The target was the LpdD-like chaperone-like domain-containing protein from Phascolarctobacterium.

Target sequence: MATVAGNIELSVTVFLCGEDLNVSVVGGSKGHIGACAIAFLLGKNIEANLTVIDRHKEGALAEDTAKKLTSLFSCVATVSVGIHIDNAEKEEIKLLVRNFEQCIKILIKKLRKII

Starting nanobody, numbered sequentially along the chain: EVQLVESGGGVVQPGGSLRLSCAASGFTISRYDMYWYRQAAGIERELIASITPRGSTNYVDSVKGRFTISRDNSENTMYLQMNSLRAEDTGLYYCARGRAEVIGNLIIVDNGGFYWGQGTLVTVSS

Backbone model:
Amino acid sequence: MATVAGNIELSVTVFLCGEDLNVSVVGGSKGHIGACAIAFLLGKNIEANLTVIDRHKEGALAEDTAKKLTSLFSCVATVSVGIHIDNAEKEEIKLLVRNFEQCIKILIKKLRKII
Amino acid sequence: EVQLVESGGGVVQPGGSLRLSCAASGFTISRYDMYWYRQAAGIERELIASITPRGSTNYVDSVKGRFTISRDNSENTMYLQMNSLRAEDTGLYYCARGRAEVIGNLIIVDNGGFYWGQGTLVTVSS
Repeated sequence: MATVAGNIELSVTVFLCGEDLNVSVVGGSKGHIGACAIAFLLGKNIEANLTVIDRHKEGALAEDTAKKLTSLFSCVATVSVGIHIDNAEKEEIKLLVRNFEQCIKILIKKLRKII
Repeated sequence: EVQLVESGGGVVQPGGSLRLSCAASGFTISRYDMYWYRQAAGIERELIASITPRGSTNYVDSVKGRFTISRDNSENTMYLQMNSLRAEDTGLYYCARGRAEVIGNLIIVDNGGFYWGQGTLVTVSS
């Protein structure tokens, strides 16, 4: 692979369920689900439940993204994250997080045009 | 293979009109955000108009009321109708395809990346 950015490919898919969002993030060399979060409004508060399979950044990414989507769109949001990088270095993890954040930024921009 | 081919550029006098076309192949135009950009000499490319899969349009202030983006899904072609042209509209005009594909309720956030056409030249001579 040519670059760290070129080696960390993410696929983000959203299925709209009425006003609610089902988000899947898959990537890396061999994907399997590492975490899933659901966020929702309870009164004025944003609540979330997180299930973590692997000890990776996936838990934080899933939960933070689910809460952010719920906050922005006043909806129920599920975020499933399955990212795996063989022998990941610190710099590859930083690049992955940046790529993930960019993908979510693109998603939010797109959702604002639809909703 | 994704291709975007612009046509319809030319030389016009101030106040004149041109219609640009962007013929797309290798993807379904109505599933993506589509854009027109322009580039004047010595300046970075500027987004000037966009159309979403559902047909919502947006324009930069400098072209509002003068330019109209549209598309013909049966011909897989996007258009830019340019009226009341000014000298400052001179430049290379590019069409572009956005990253996200929308199919009904399914959104693929980055399907194959962002694509550009080769550009078509518009010259408004005073």

All structures and outcomes here were computed, and none was checked by experiment.

Variant 1 combined D33L in the binder's CDR1 with R99L in CDR3. D33 had formed salt bridges with target K110 and K113, and R99 had rested on target I106. Predicted affinity was far lower than for the start, which remained the current lead. No reliable pose emerged. Leucine cannot pair with lysine's charge, a plausible cause, although the replacements were not separated.

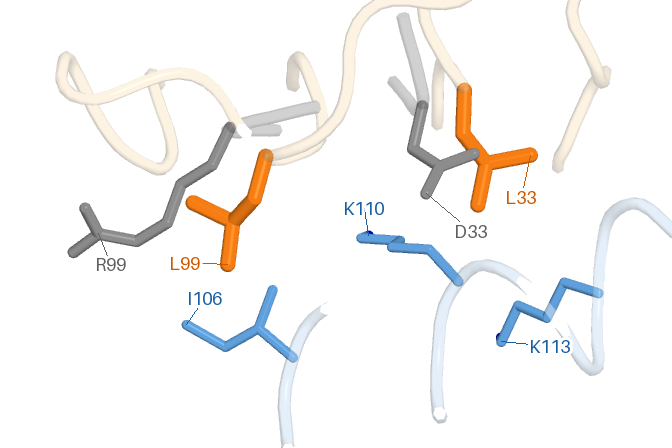
D33L and R99L near target I106, K110 and K113, with old side chains gray, new ones orange and target residues blue. Dashes in these pictures mark polar contacts in a single prediction; the text counts only contacts that most of the models share.

Variant 2 changed the same lysine-paired aspartate with D33W and added R54F in CDR2, where the arginine had grazed target I114. The modelled interface deteriorated, and the binder could not be placed with confidence. The aromatic rings probably offered no substitute for the salt bridges.

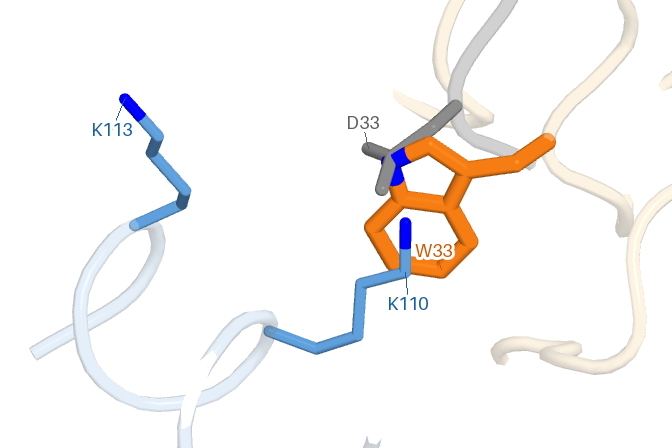
D33W beside target K110 and K113.

Variant 3 carried E101K and G112D, at CDR3 positions without steady target contact. Predicted affinity was about the same, and the current lead stayed. K101 made no lasting contact either, while D112 lay near the like-charged target E9. Binder D33 lost its bridge to target K113, and binder I107 left target L16. These seemingly unfavorable shifts did not explain the even result.

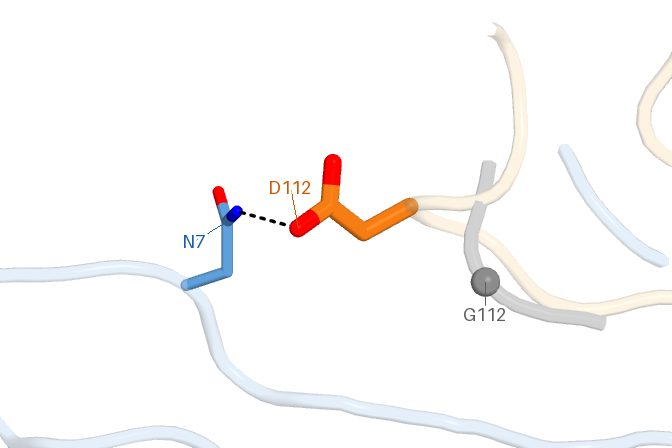
G112D near target N7, with the old binder laid onto the new pose.

Variant 4 made two CDR1 replacements, D33E and Y35L. D33 had bridged target K110 and K113, and Y35 had only brushed the latter. The modelled interaction got much weaker, leaving no dependable pose. Glutamate kept the charge, so its extra length, the loss of the tyrosine ring, or both may have mattered.

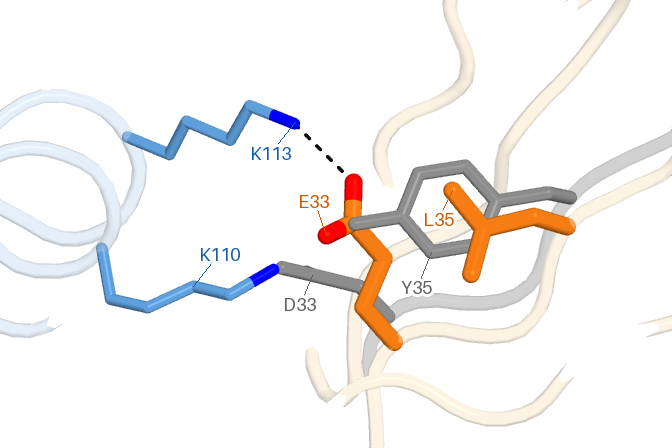
D33E and Y35L beside target K110 and K113.

Variant 5 put N105W and L106F into CDR3. N105 had packed against target F15 and L16, with a backbone hydrogen bond to the latter, and L106 had lain on target T13 and F15. The variant was predicted to bind more weakly. Its placement was uncertain, but adjacent aromatics may have been too bulky to lie along this target strand.

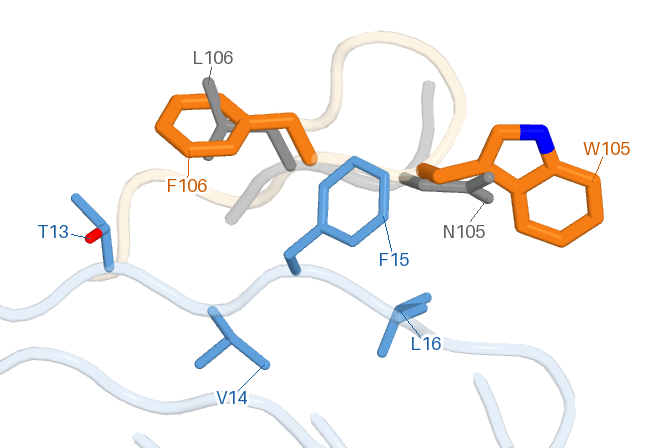
N105W and L106F along target T13, V14, F15 and L16.

Variant 6 paired D33S, at the partner of the target lysines, with L106D, at the residue covering target T13 and F15. The pair was expected to hurt badly, and no trustworthy complex was obtained. Removing the salt bridges and putting a charge against a phenylalanine could each have contributed.

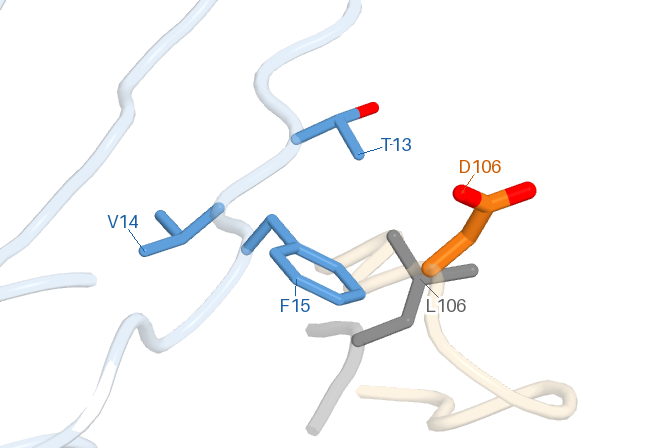
L106D by target T13, V14 and F15, with the variant laid onto the earlier design's pose.

Variant 7 introduced P53V in CDR2 and V102W in CDR3. Both old residues had lightly touched target K110. The modelled interface deteriorated sharply, with no settled pose. Such faint contacts did not account for the loss, though altered loop shape or crowding around the lysine was possible.

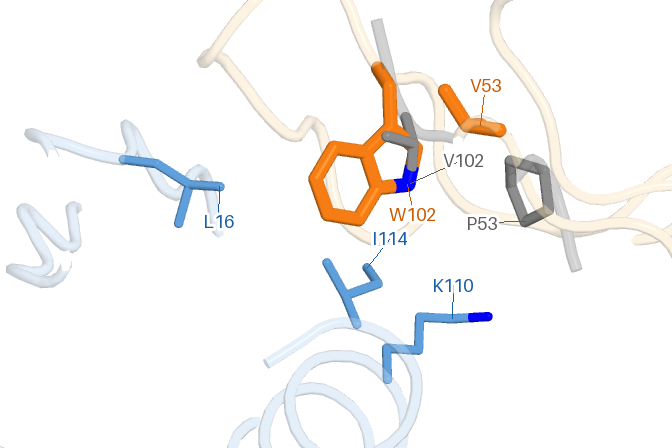
V102W and P53V near target L16, K110 and I114.

Variant 8 combined N105L and I108W. N105 had sat against target F15 and bonded to the backbone of target L16, while I108 had just reached target V12. Predicted affinity was much lower, and the new contacts could not be assigned. Either replacement may have disturbed the stretch of CDR3 that paired with the target strand.

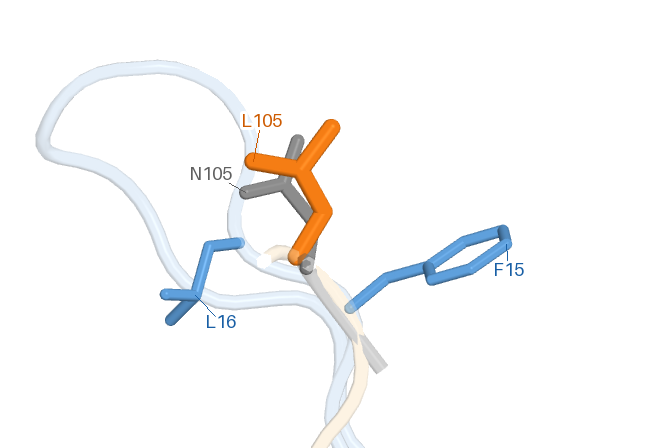
N105L beside target F15 and L16.

Variant 9 carried L106I and F114E, both in CDR3. L106 had covered target T13 and F15, and F114 had no steady partner. The modelled interaction got stronger, and this became the current lead. Binder I106 still packed on target F15, E114 stayed free, and binder I107 gained packing against target L107 and L111. Isoleucine's branched side chain favors an extended backbone and may have seated its neighbor better, but its effect was not isolated from F114E.

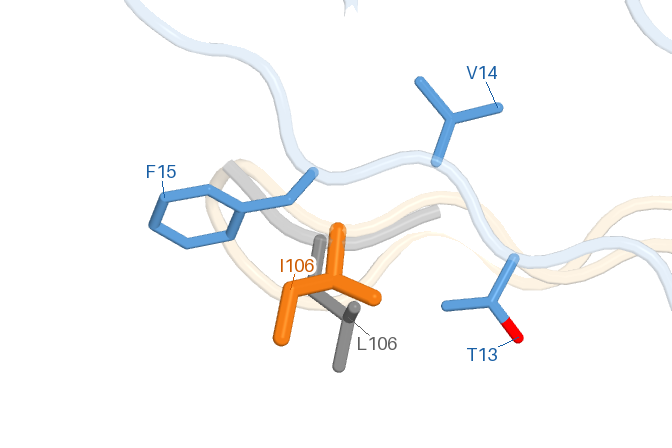
L106I against target T13, V14 and F15.

Variant 10 made the single replacement R99A, where the arginine had leaned on target I106. It was predicted to bind more tightly and was carried forward. Alanine kept that contact, while binder N111 lost its packing on target L10. A methyl group apparently sufficed here, and removing a long, positive side chain near a lysine-bearing helix may have eased crowding or repulsion.

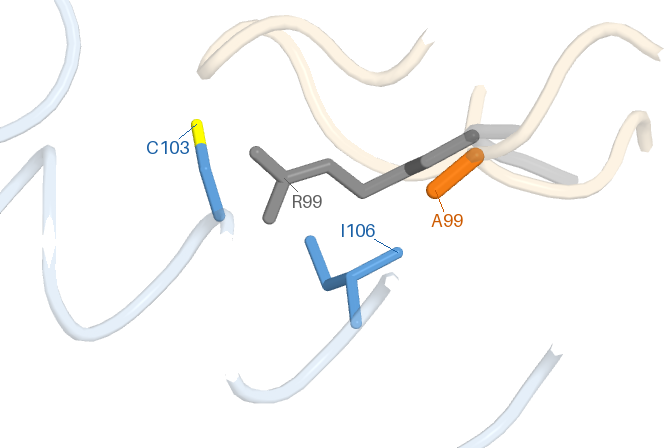
R99A beside target C103 and I106.

Variant 11 combined I106T and N111P in CDR3. Binder I106 had rested on target F15. N111 had hydrogen-bonded to the backbone of target I8 and L10 and packed against target E9 and N99. Predicted affinity was lower than for the current lead. T106 only skimmed target T13, V14 and F15, P111 met target C103, and binder V109 gained packing on target V12. Those gains probably did not repay the lost hydrogen bonds, which proline cannot donate, and the looser contact with the phenylalanine.

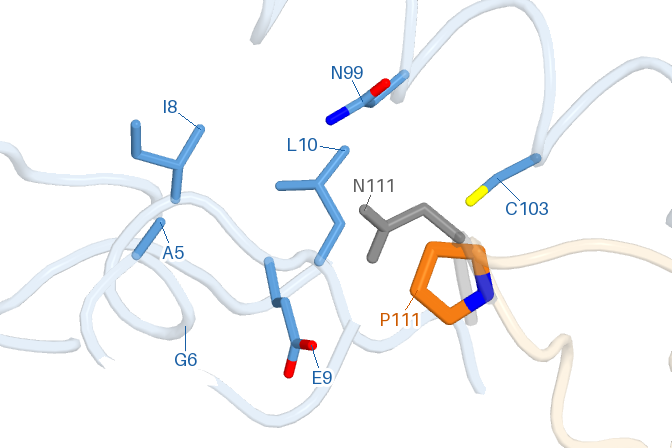
N111P among target I8, E9, L10, N99 and C103.

Variant 12 carried D33Y and N105P. D33 had held the target lysines, and N105 had touched target F15 and hydrogen-bonded to the backbone of target L16. The modelled interaction got far weaker, and no credible pose remained. Tyrosine lacks the negative charge and proline lacks a backbone NH, so both polar anchors may have been compromised.

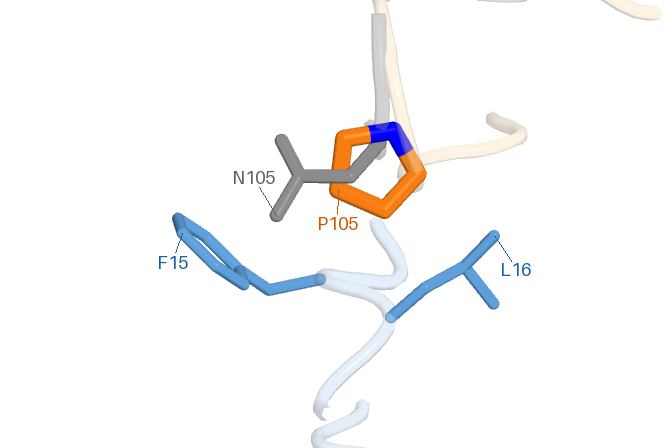
N105P by target F15 and L16, with the variant laid onto the earlier design's pose.

Variant 13 joined N105G, at the residue facing target F15 and L16, with V109I. V109 had paired with the backbone of target V12 and nestled against C103, I106 and L107 of the target helix. The variant was predicted to bind much more weakly. I109 kept the valine's contacts, G105 kept only its backbone bond, and binder I107 lost its packing on target L16. Glycine may have loosened the strand, or isoleucine may have overfilled its site.

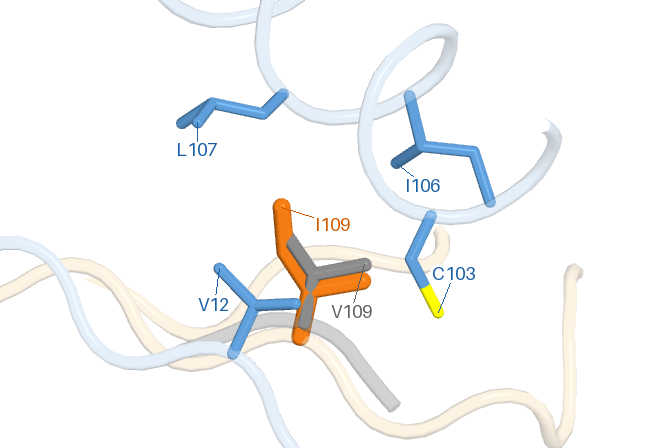
V109I among target V12, C103, I106 and L107.

Variant 14 tested I108L alone, at a residue in glancing contact with target S11, V12 and T13. The modelled interface deteriorated. L108 packed against target T13 and binder D110 against target S11, so the contacts did not explain the decline. Isoleucine's greater preference for strand geometry may have mattered more.

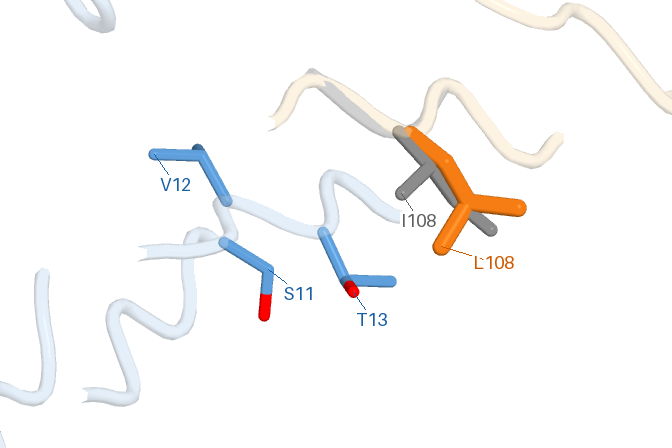
I108L along target S11, V12 and T13.

Variant 15 made D110V in CDR3, where the aspartate had grazed target L10, S11 and C103. The replacement was expected to hurt. V110 lay on a different patch, formed by target L16, K110 and I114. Binder D33 lost its bridge to target K113, and binder A100 left target K110. This suggested a shifted pose that accommodated valine at the expense of existing contacts.

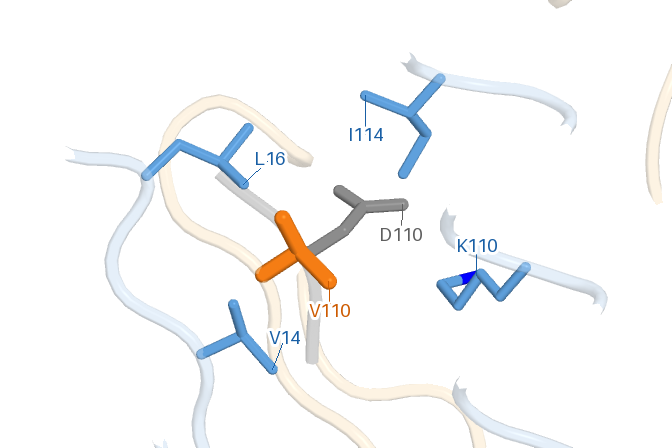
D110V near target V14, L16, K110 and I114, with the old binder laid onto the new pose.

Variant 16 tested N105W by itself. The asparagine had touched target F15 and bonded to the backbone of target L16 through both its main chain and its side chain. Predicted affinity was lower. Tryptophan retained only the main-chain bond, which suggested that the small amide supplied a hydrogen bond and a fit that the large ring could not.

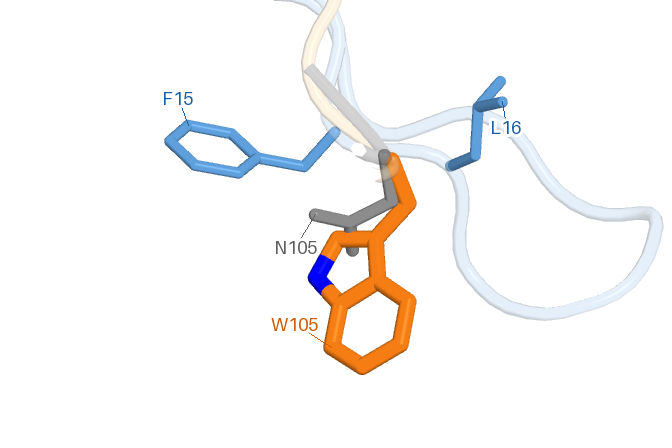
N105W beside target F15 and L16.

Variant 17 combined P53T and D110Y. P53 had brushed target K110, and D110 had lain loosely by target L10, S11 and C103. The modelled interface improved, and both replacements entered the current lead. T53 hydrogen-bonded to target K110, while Y110 kept the same faint contacts. Binder R54 gained packing on target I114, and binder N111 gained packing on target L10 and C103 while losing a side-chain bond to the L10 backbone. The threonine hydroxyl offered the most direct explanation, but tyrosine may also have contributed.

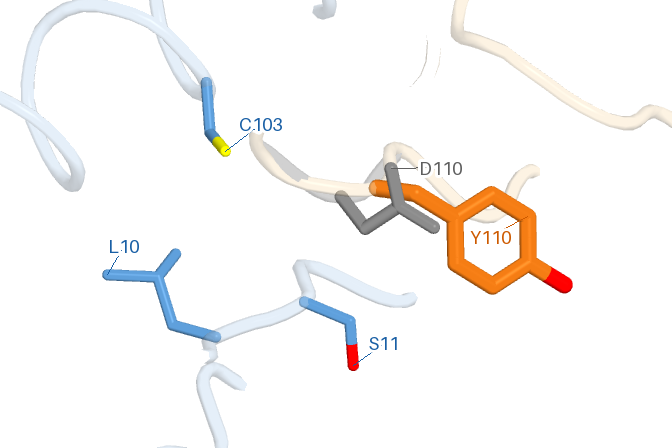
D110Y near target L10, S11 and C103.

Variant 18 carried N105R and V109G. N105 had bonded to the backbone of target L16, and V109 had paired with target V12 while packing against target C103, I106 and L107. Predicted affinity was far lower than for the current lead, and the pose was unresolved. Glycine removed a hydrophobic anchor and arginine probably could not mimic the short amide, so either could have been responsible.

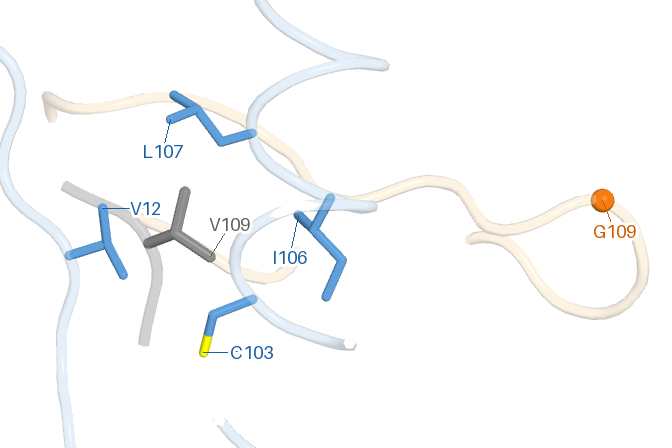
V109G by target V12, C103, I106 and L107, with the variant laid onto the earlier design's pose.

The best design overall was variant 17, carrying P53T, R99A, L106I, D110Y and F114E. It was predicted to bind far more tightly than the start, and its interface was modelled with confidence.

Final sequence: EVQLVESGGGVVQPGGSLRLSCAASGFTISRYDMYWYRQAAGIERELIASITTRGSTNYVDSVKGRFTISRDNSENTMYLQMNSLRAEDTGLYYCARGAAEVIGNIIIVYNGGEYWGQGTLVTVSS

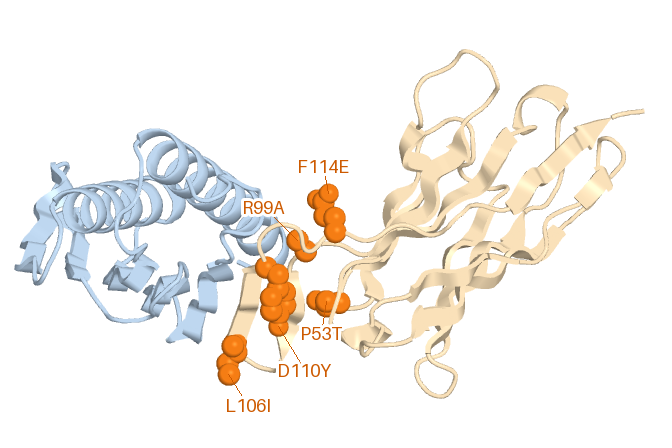
The final complex, with the target pale blue, the binder pale orange and side chains that differ from the start as orange spheres.

The predictions favored a CDR3 lying alongside the target strand, with binder N105, I107, V109 and N111 bonded backbone to backbone with target L16, V14, V12 and L10, respectively. Asparagine suited both ends, and branched hydrophobic residues suited positions 106 to 109. Binder I106 covered target F15, I107 met target L16 and I114, and V109 fitted against target C103, I106 and L107. Along the target helix, the preferred binder residues were a small alanine at 99 and an aspartate at 33 to pair with target K110 and K113. Binder T53 and A100 also engaged target K110, and binder R54 reached target I114.

The predictions disfavored every variant that replaced binder D33 or N105, although only N105W was tested alone. They also went against leucine at binder position 108 and valine at 110. Paired replacements gave less direct grounds to avoid glycine or proline in the pairing strand, polar residues at 106, and tryptophan at 102 or 108.